User: A loop tyrosine stands out at this site on the target, a YdhG-like domain-containing protein from Microbacterium.

The target sequence is: MGTIDDYLTDLDAADRAVIDRVYAIATEEVPDAEQGKGYGMPALVLAGKPLLSVMRAKKHIGVYPFSPEAVAAVAGLLDGHPDISVDKGTIRFQPEHPLPEDAVRALVRARVAQIDAA

The starting minibinder, 65 residues long, is: MNKAELILRFSIFLDLSGMKASDKETKKRVKEFLKEVKKIDPSEKEVLKDFRKVFPKEFRELFGQ

The predicted pose of the binder on its target:
Amino acid sequence: MGTIDDYLTDLDAADRAVIDRVYAIATEEVPDAEQGKGYGMPALVLAGKPLLSVMRAKKHIGVYPFSPEAVAAVAGLLDGHPDISVDKGTIRFQPEHPLPEDAVRALVRARVAQIDAA
Amino acid sequence: MNKAELILRFSIFLDLSGMKASDKETKKRVKEFLKEVKKIDPSEKEVLKDFRKVFPKEFRELFGQ
């Protein structure tokens, strides 16, 4: 059982569903990514580098691609969506207003491009 | 861990916890962060300058500036 799978087991059903959805989209986009850790958090890992962590924060669901640049690249796709906020390194959403699928795909692609360029 | 990674790791911690600068636990974690900073940069100047540029809201909340 993987690090993300273990993490999801302890969440309530609403949080588990919305977090699992983001990881499912990310895994479809990056089939070679594996479960591991980034900065001690459960995360998808690609080529030994952290790709994405999605977790229940105290006041929101946090999305952490380990890259302020990747967040900046997709910030425009999130304009006009209720209860979604963007900060350097972080995207925040509420379970009631999940991230658009195309934003998740773009975020992951941006981070993959960084990992590949390194 | 390099300076950029240390700063990013700490900012993610603040986001997950929802901690405010006035919180006793936040002040404890800031002291621990500064100890790690001193291992990389004994003067703390360059790491704190980079932190302020990248995360000005968090810096203001933590250090009152």

How do they meet?

Advisor: Every structure and outcome here is a model's prediction, with no assay behind it. That tyrosine, target Y39, lies against L8, R9 and I12 of the binder's first helix. Further along the helix, D15 and L16 meet the target's strands around Y64.

User: Would S17V help or hurt the interaction?

Advisor: Binder S17, in helix 1, only grazes target K58. The prediction is neither, really, so the starting sequence remains the working design. Valine grazes K58 too, suggesting that the serine hydroxyl contributes little. Nearby, binder L16 picks up target M41.

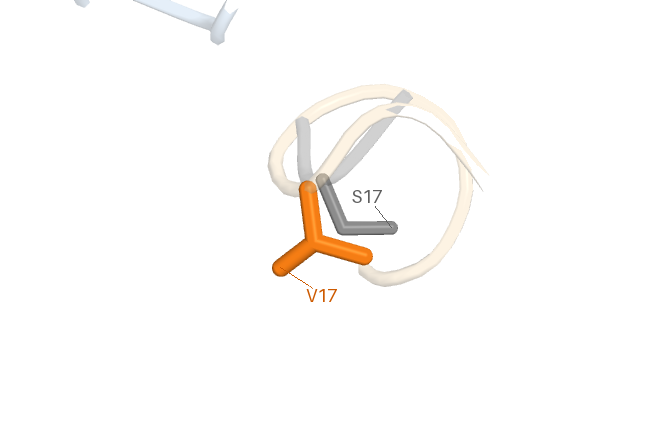
S17V is shown with the old side chain gray and the new one orange; target residues, blue in close-ups, are too distant to appear. Only one of the repeated predictions is pictured each time, with dashes for its possible hydrogen bonds; the description keeps to bonds found in a majority of the models.

User: Does F55M make the binder stickier?

Advisor: F55, in a binder loop, rests on target K88. The design is predicted to be about equally sticky, so F55 stays. Methionine just brushes target D87, which gains a hydrogen bond from the backbone of binder K57. One like-charge pairing replaces another, so these peripheral shifts may cancel.

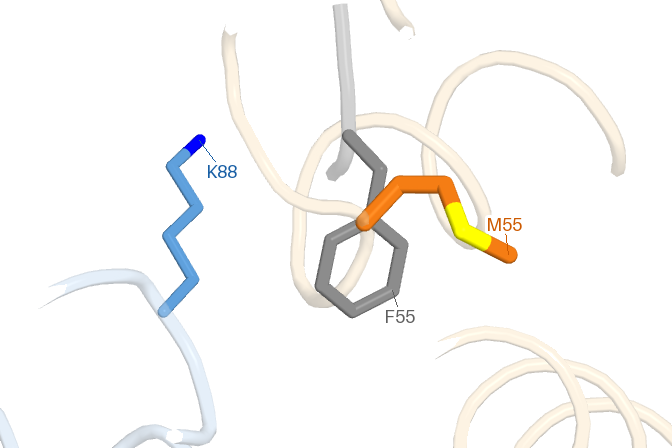
F55M is shown beside target K88.

User: How do E5L and D15V alter recognition of the target?

Advisor: In helix 1, E5 skims target Y39, while D15 hydrogen-bonds to target H60 and Y64 and forms a salt bridge with R92. Predicted recognition worsens greatly, and neither substitution is kept. No reliable pose emerges. Valine cannot make aspartate's polar links, a plausible cause, though E5L may share the blame.

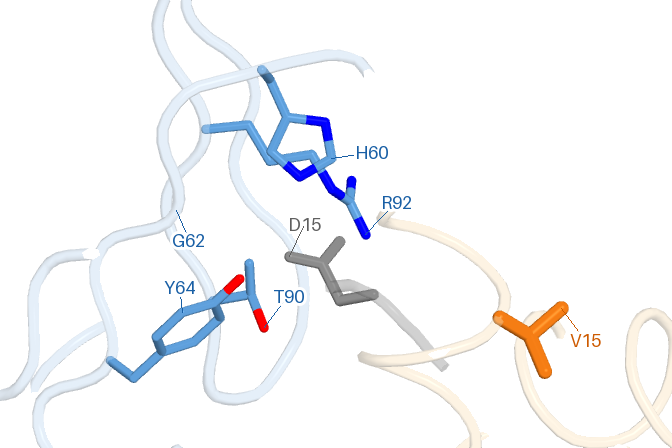
D15V is laid onto the earlier pose among target H60, G62, Y64, T90 and R92.

User: What is your best estimate: does E5I strengthen, weaken or preserve binding?

Advisor: This changes only the glutamate at the fringe of target Y39. It weakens binding, by this prediction, and is dropped. The binder's placement becomes uncertain, which so slight an original contact does not explain.

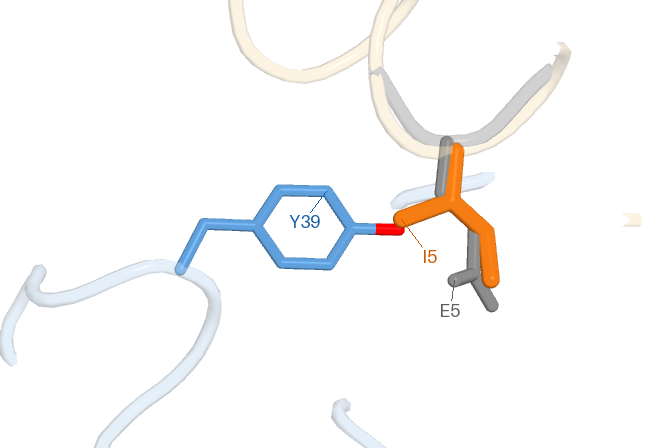
E5I is shown beside target Y39.

User: Do D15M, L16Q and V54E make a better binder?

Advisor: Binder D15 links to target H60, Y64 and R92. L16 nestles against target M55, A57 and Y64, with a backbone hydrogen bond to K58, and V54, in helix 3, grazes target K88. The prediction is a far worse binder, with no dependable pose, so all three are discarded. Losing a polar anchor and a hydrophobic one together could explain it, but their effects cannot be separated.

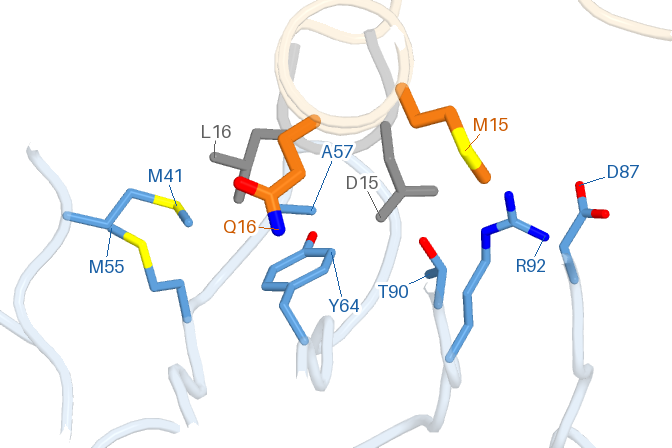
L16Q and D15M are laid onto the earlier pose with target M41, M55, A57, Y64, D87, T90 and R92.

User: How does R9M change affinity?

Advisor: R9, in helix 1, leans on target Y39. The substitution is predicted to raise affinity and enters the working design. Methionine keeps that contact, binder F13 gains target Y39 and M41, and binder E44 hydrogen-bonds to the Y39 backbone, while binder F55 leaves target K88. An uncharged side chain may let the tyrosine's loop settle more snugly.

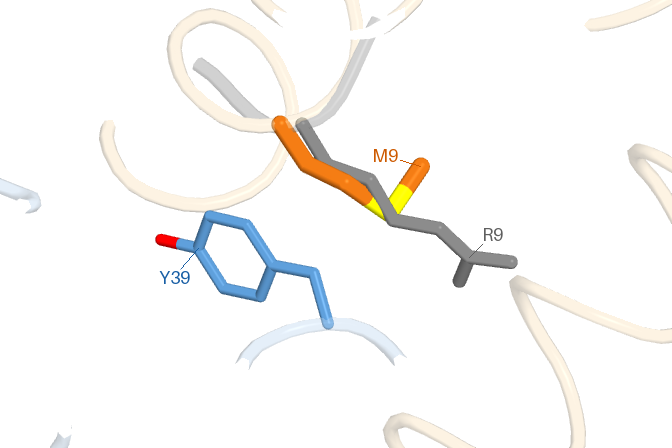
R9M is shown against target Y39.

User: Would L8F, I12Y and D50A help or hurt?

Advisor: In helix 1, L8 touches target Y39, F66 and P68, and I12 touches target Y39, M41 and Y64. D50, in helix 3, has no lasting contact. Together they are predicted to help, and all carry forward. F8 adds target S67 and G89. Y12 extends to target F66 and G89 and hydrogen-bonds to their backbones. A ring tipped with a hydroxyl seems suited to this mix of aromatic side chains and backbone groups, though no single substitution can take the credit.

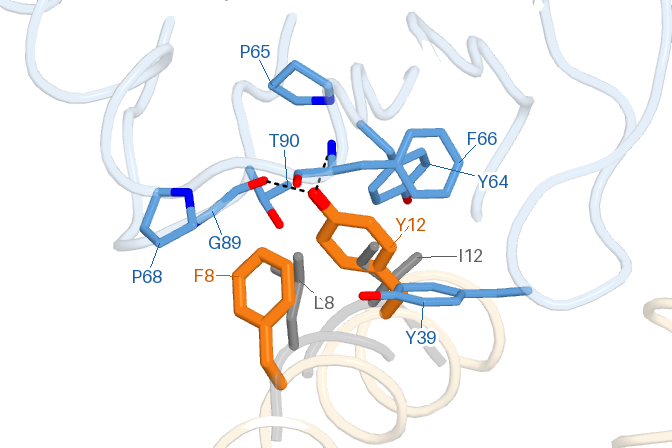
I12Y and L8F are shown with target Y39, Y64, P65, F66, P68, G89 and T90.

User: Does L16Q alone make the binder stickier?

Advisor: Binder L16 now sits among target M41, M55, A57 and Y64. The design is predicted to be far less sticky, so leucine stays. No trustworthy pose remains, probably because a polar amide gives up water for little return on this hydrophobic patch.

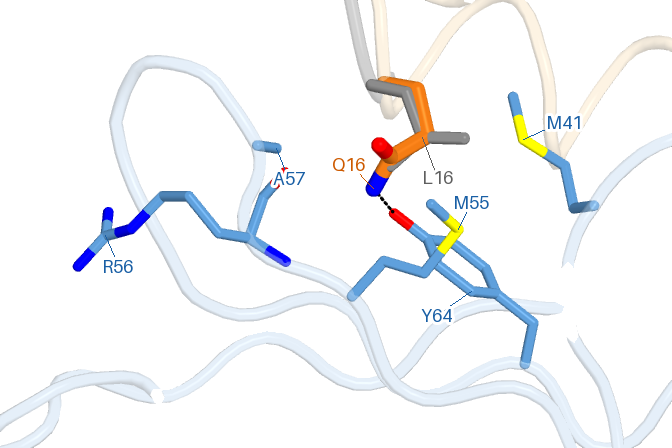
L16Q is shown with target M41, M55, R56, A57 and Y64.

User: How do K45E and F51L alter recognition?

Advisor: Both positions are in binder helix 3, without steady target contact. Predicted recognition improves, and both substitutions join the working design. Neither new residue engages the target, but binder L48 gains target G40, and binder L16 loses its backbone bond to target K58. Helix 3 may sit differently; the contacts do not settle the cause.

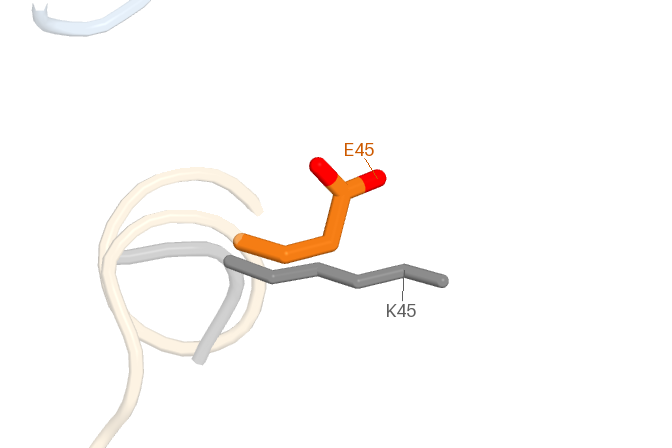
K45E is shown with no target residue near enough to draw.

User: By your estimate, do Y12M and L48V strengthen, weaken or preserve binding?

Advisor: Binder Y12 bonds to the backbones of target F66 and G89, while L48, in helix 3, covers target Y39 and G40. They weaken predicted binding sharply and are left behind. M12 retains target M41, Y64 and F66 but loses both hydrogen bonds, and the shorter V48 has no steady contact. Either loss could matter.

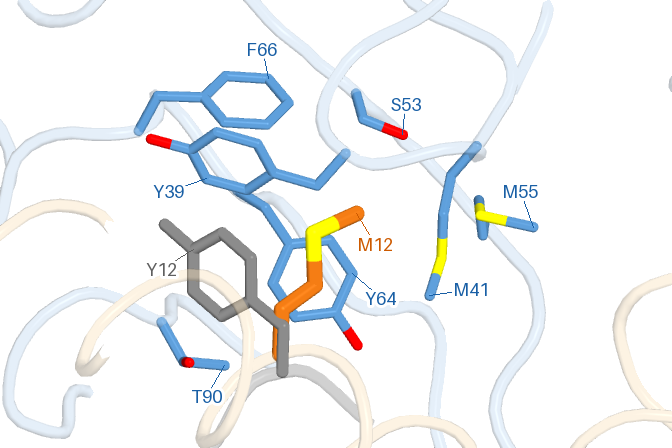
Y12M is shown with target Y39, M41, S53, M55, Y64, F66 and T90.

User: Do Y12I and L16P make a better binder?

Advisor: Binder Y12 and L16 share target M41 and Y64, at the centre of the interface. The prediction is a much worse binder, so both originals stay. The complex cannot be placed confidently. Isoleucine lacks tyrosine's hydroxyl, and proline, with no backbone NH, may distort helix 1.

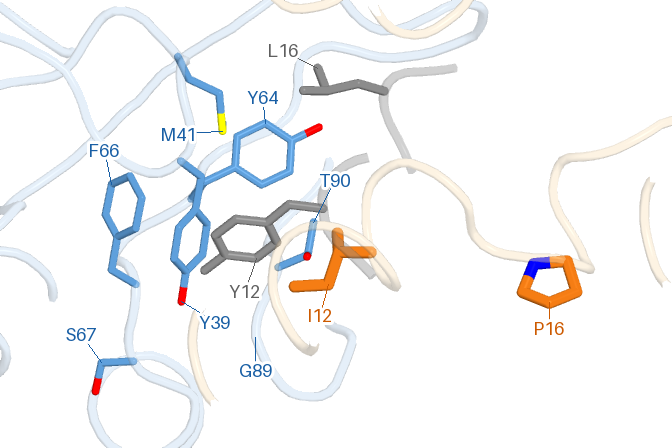
Y12I and L16P are laid onto the earlier pose with target Y39, M41, Y64, F66, S67, G89 and T90.

User: How do E44M and L48I change affinity?

Advisor: From helix 3, E44 lies against target Y39 and hydrogen-bonds to its backbone, while L48 meets target Y39 and G40. Predicted affinity falls steeply, and the pair is dropped. M44 still touches Y39 but loses the bond, I48 only skims G40, and binder F8 loses target F66, S67 and G89. A looser hold on the tyrosine's loop may unsettle helix 1 as well.

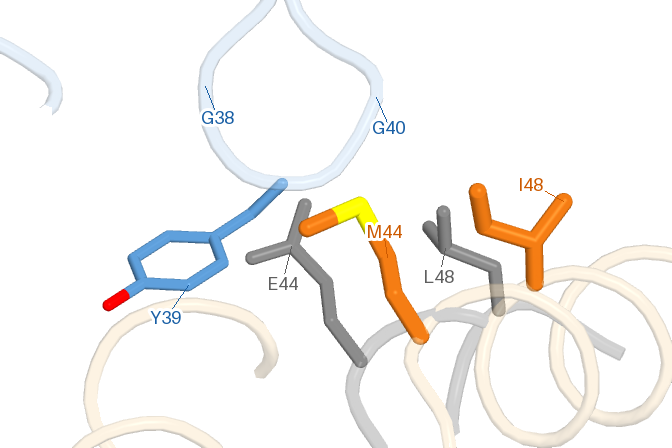
E44M and L48I are shown with target G38, Y39 and G40.

User: Would L16V help or hurt?

Advisor: Binder L16 spans target M41, M55, A57 and Y64. Valine is predicted to hurt badly and is not kept. Of those partners it retains only Y64, although the backbone bond to target K58 returns. Together with the glutamine result, this suggests that the position needs both reach and hydrophobicity. Valine also suits helices less well.

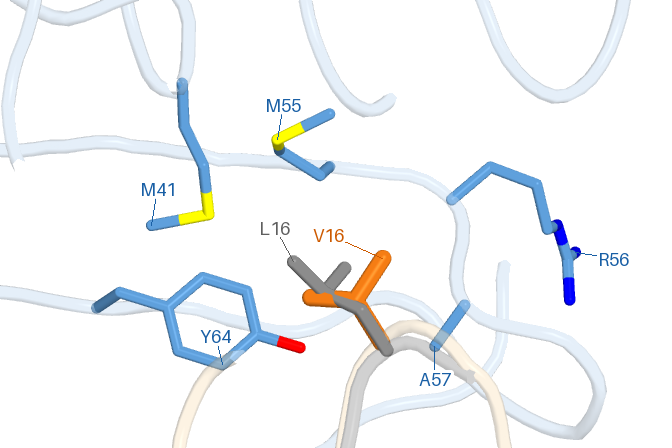
L16V is shown with target M41, M55, R56, A57 and Y64.

User: Do M9V, Y12F and F63W make the binder stickier?

Advisor: Binder M9 touches target Y39, binder Y12 bonds to target F66 and G89, and F63, in helix 4, rests on target G40 and M41. The modelled design is far less sticky, and none carries forward. V9 and W63 keep their partners, but F12 loses F66 and G89. The missing hydroxyl is a reasonable suspect, though this design does not isolate it.

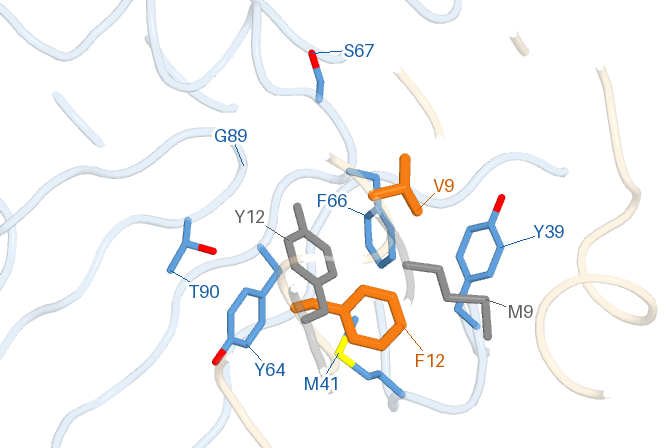
Y12F and M9V are shown with target Y39, M41, Y64, F66, S67, G89 and T90.

User: How does F8L alter recognition?

Advisor: Binder F8 contacts target Y39, F66, S67, P68 and G89. Predicted recognition improves, so the original leucine returns to the working design. It gives up S67 and G89, showing that broader contact need not be better. Leucine may fit more easily beside binder Y12, and the earlier gain probably came from the substitutions accompanying L8F.

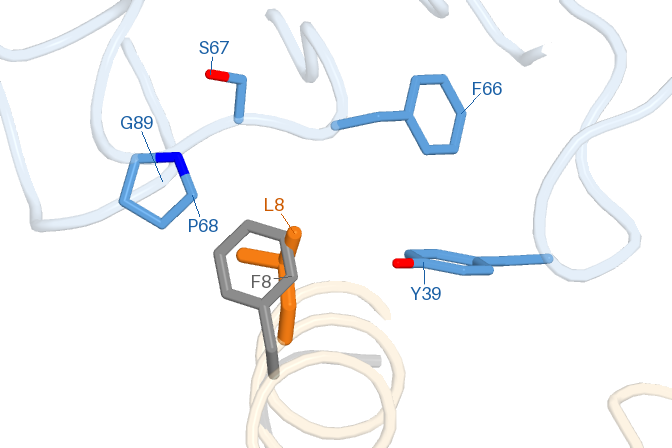
F8L is shown with target Y39, F66, S67, P68 and G89.

User: Would you expect F63L to strengthen, weaken or preserve binding?

Advisor: Binder F63 lies over target G40 and M41. Leucine preserves binding, by this prediction, and the working design is unchanged. L63 keeps only M41, while binder L16 regains its backbone bond to target K58. An aromatic ring seems optional here.

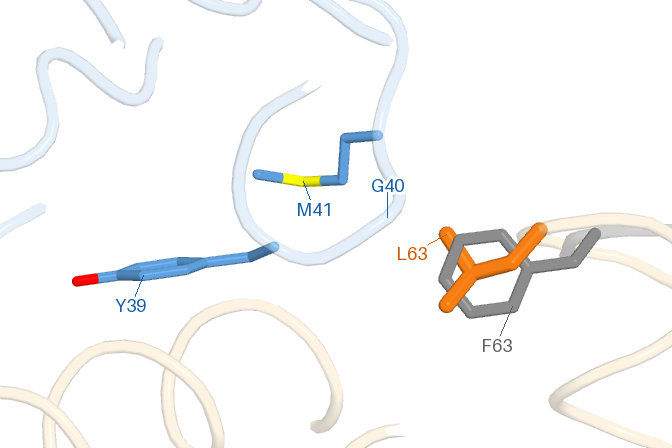
F63L is shown with target Y39, G40 and M41.

User: How does K20E change affinity?

Advisor: K20, in a binder loop, has no persistent target contact. The substitution is predicted to lower affinity, so lysine stays. Glutamate finds no partner either, and binder E44 gains a bond to the backbone of target G40. These contacts leave the decline unexplained.

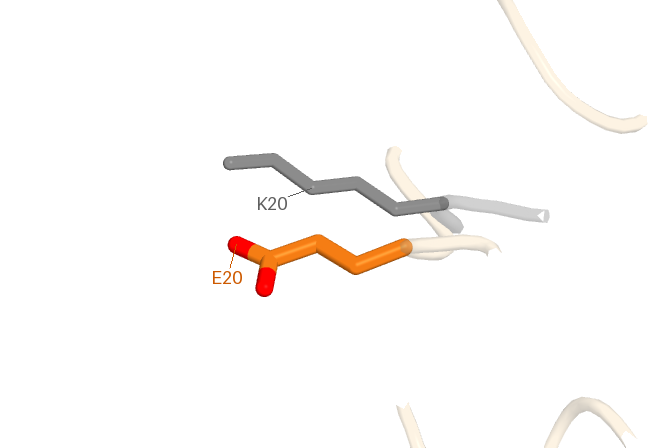
K20E is shown with no target residue close enough to include.

User: Which design comes out best overall?

Advisor: The one carrying R9M, I12Y, K45E, D50A and F51L. It is predicted to bind far better than the start, with a confidently modelled interface.

Its sequence is: MNKAELILMFSYFLDLSGMKASDKETKKRVKEFLKEVKKIDPSEEEVLKALRKVFPKEFRELFGQ

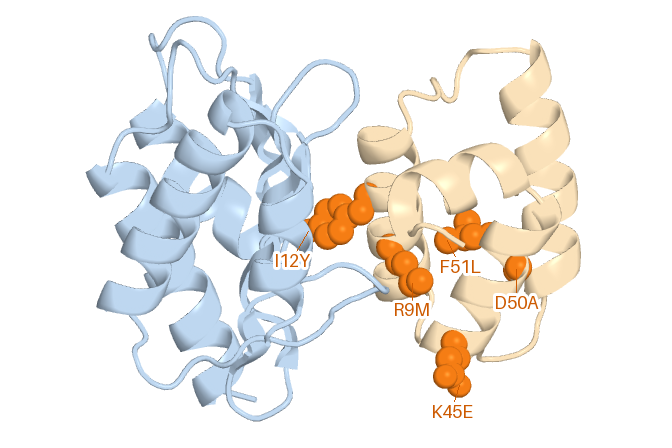
The final complex shows the target in pale blue and the binder in pale orange, with side chains that differ from the start as orange spheres.

User: What does this target want from a binder?

Advisor: The predictions favor a hydrophobic face on helix 1 with well-placed polar groups. Binder L8 and M9 gather around target Y39, and binder L16 fills the patch formed by target M41, M55, A57 and Y64. Tyrosine at binder position 12 reaches the backbones of target F66 and G89, while aspartate at 15 pairs with target H60, Y64 and R92.

Around that core, they favor binder E44 and L48 holding the target's Y39 and G40 loop, and phenylalanine or leucine at binder position 63 against target M41. The evidence for binder positions 12, 15, 44 and 48 comes from combined substitutions, so it is less direct.

They disfavor a polar or shorter residue at binder position 16, extra bulk at 8, and designs that strip the hydrogen bonds from 12, 15 or 44. They also favor keeping binder E5 and K20, although neither has much direct contact with the target.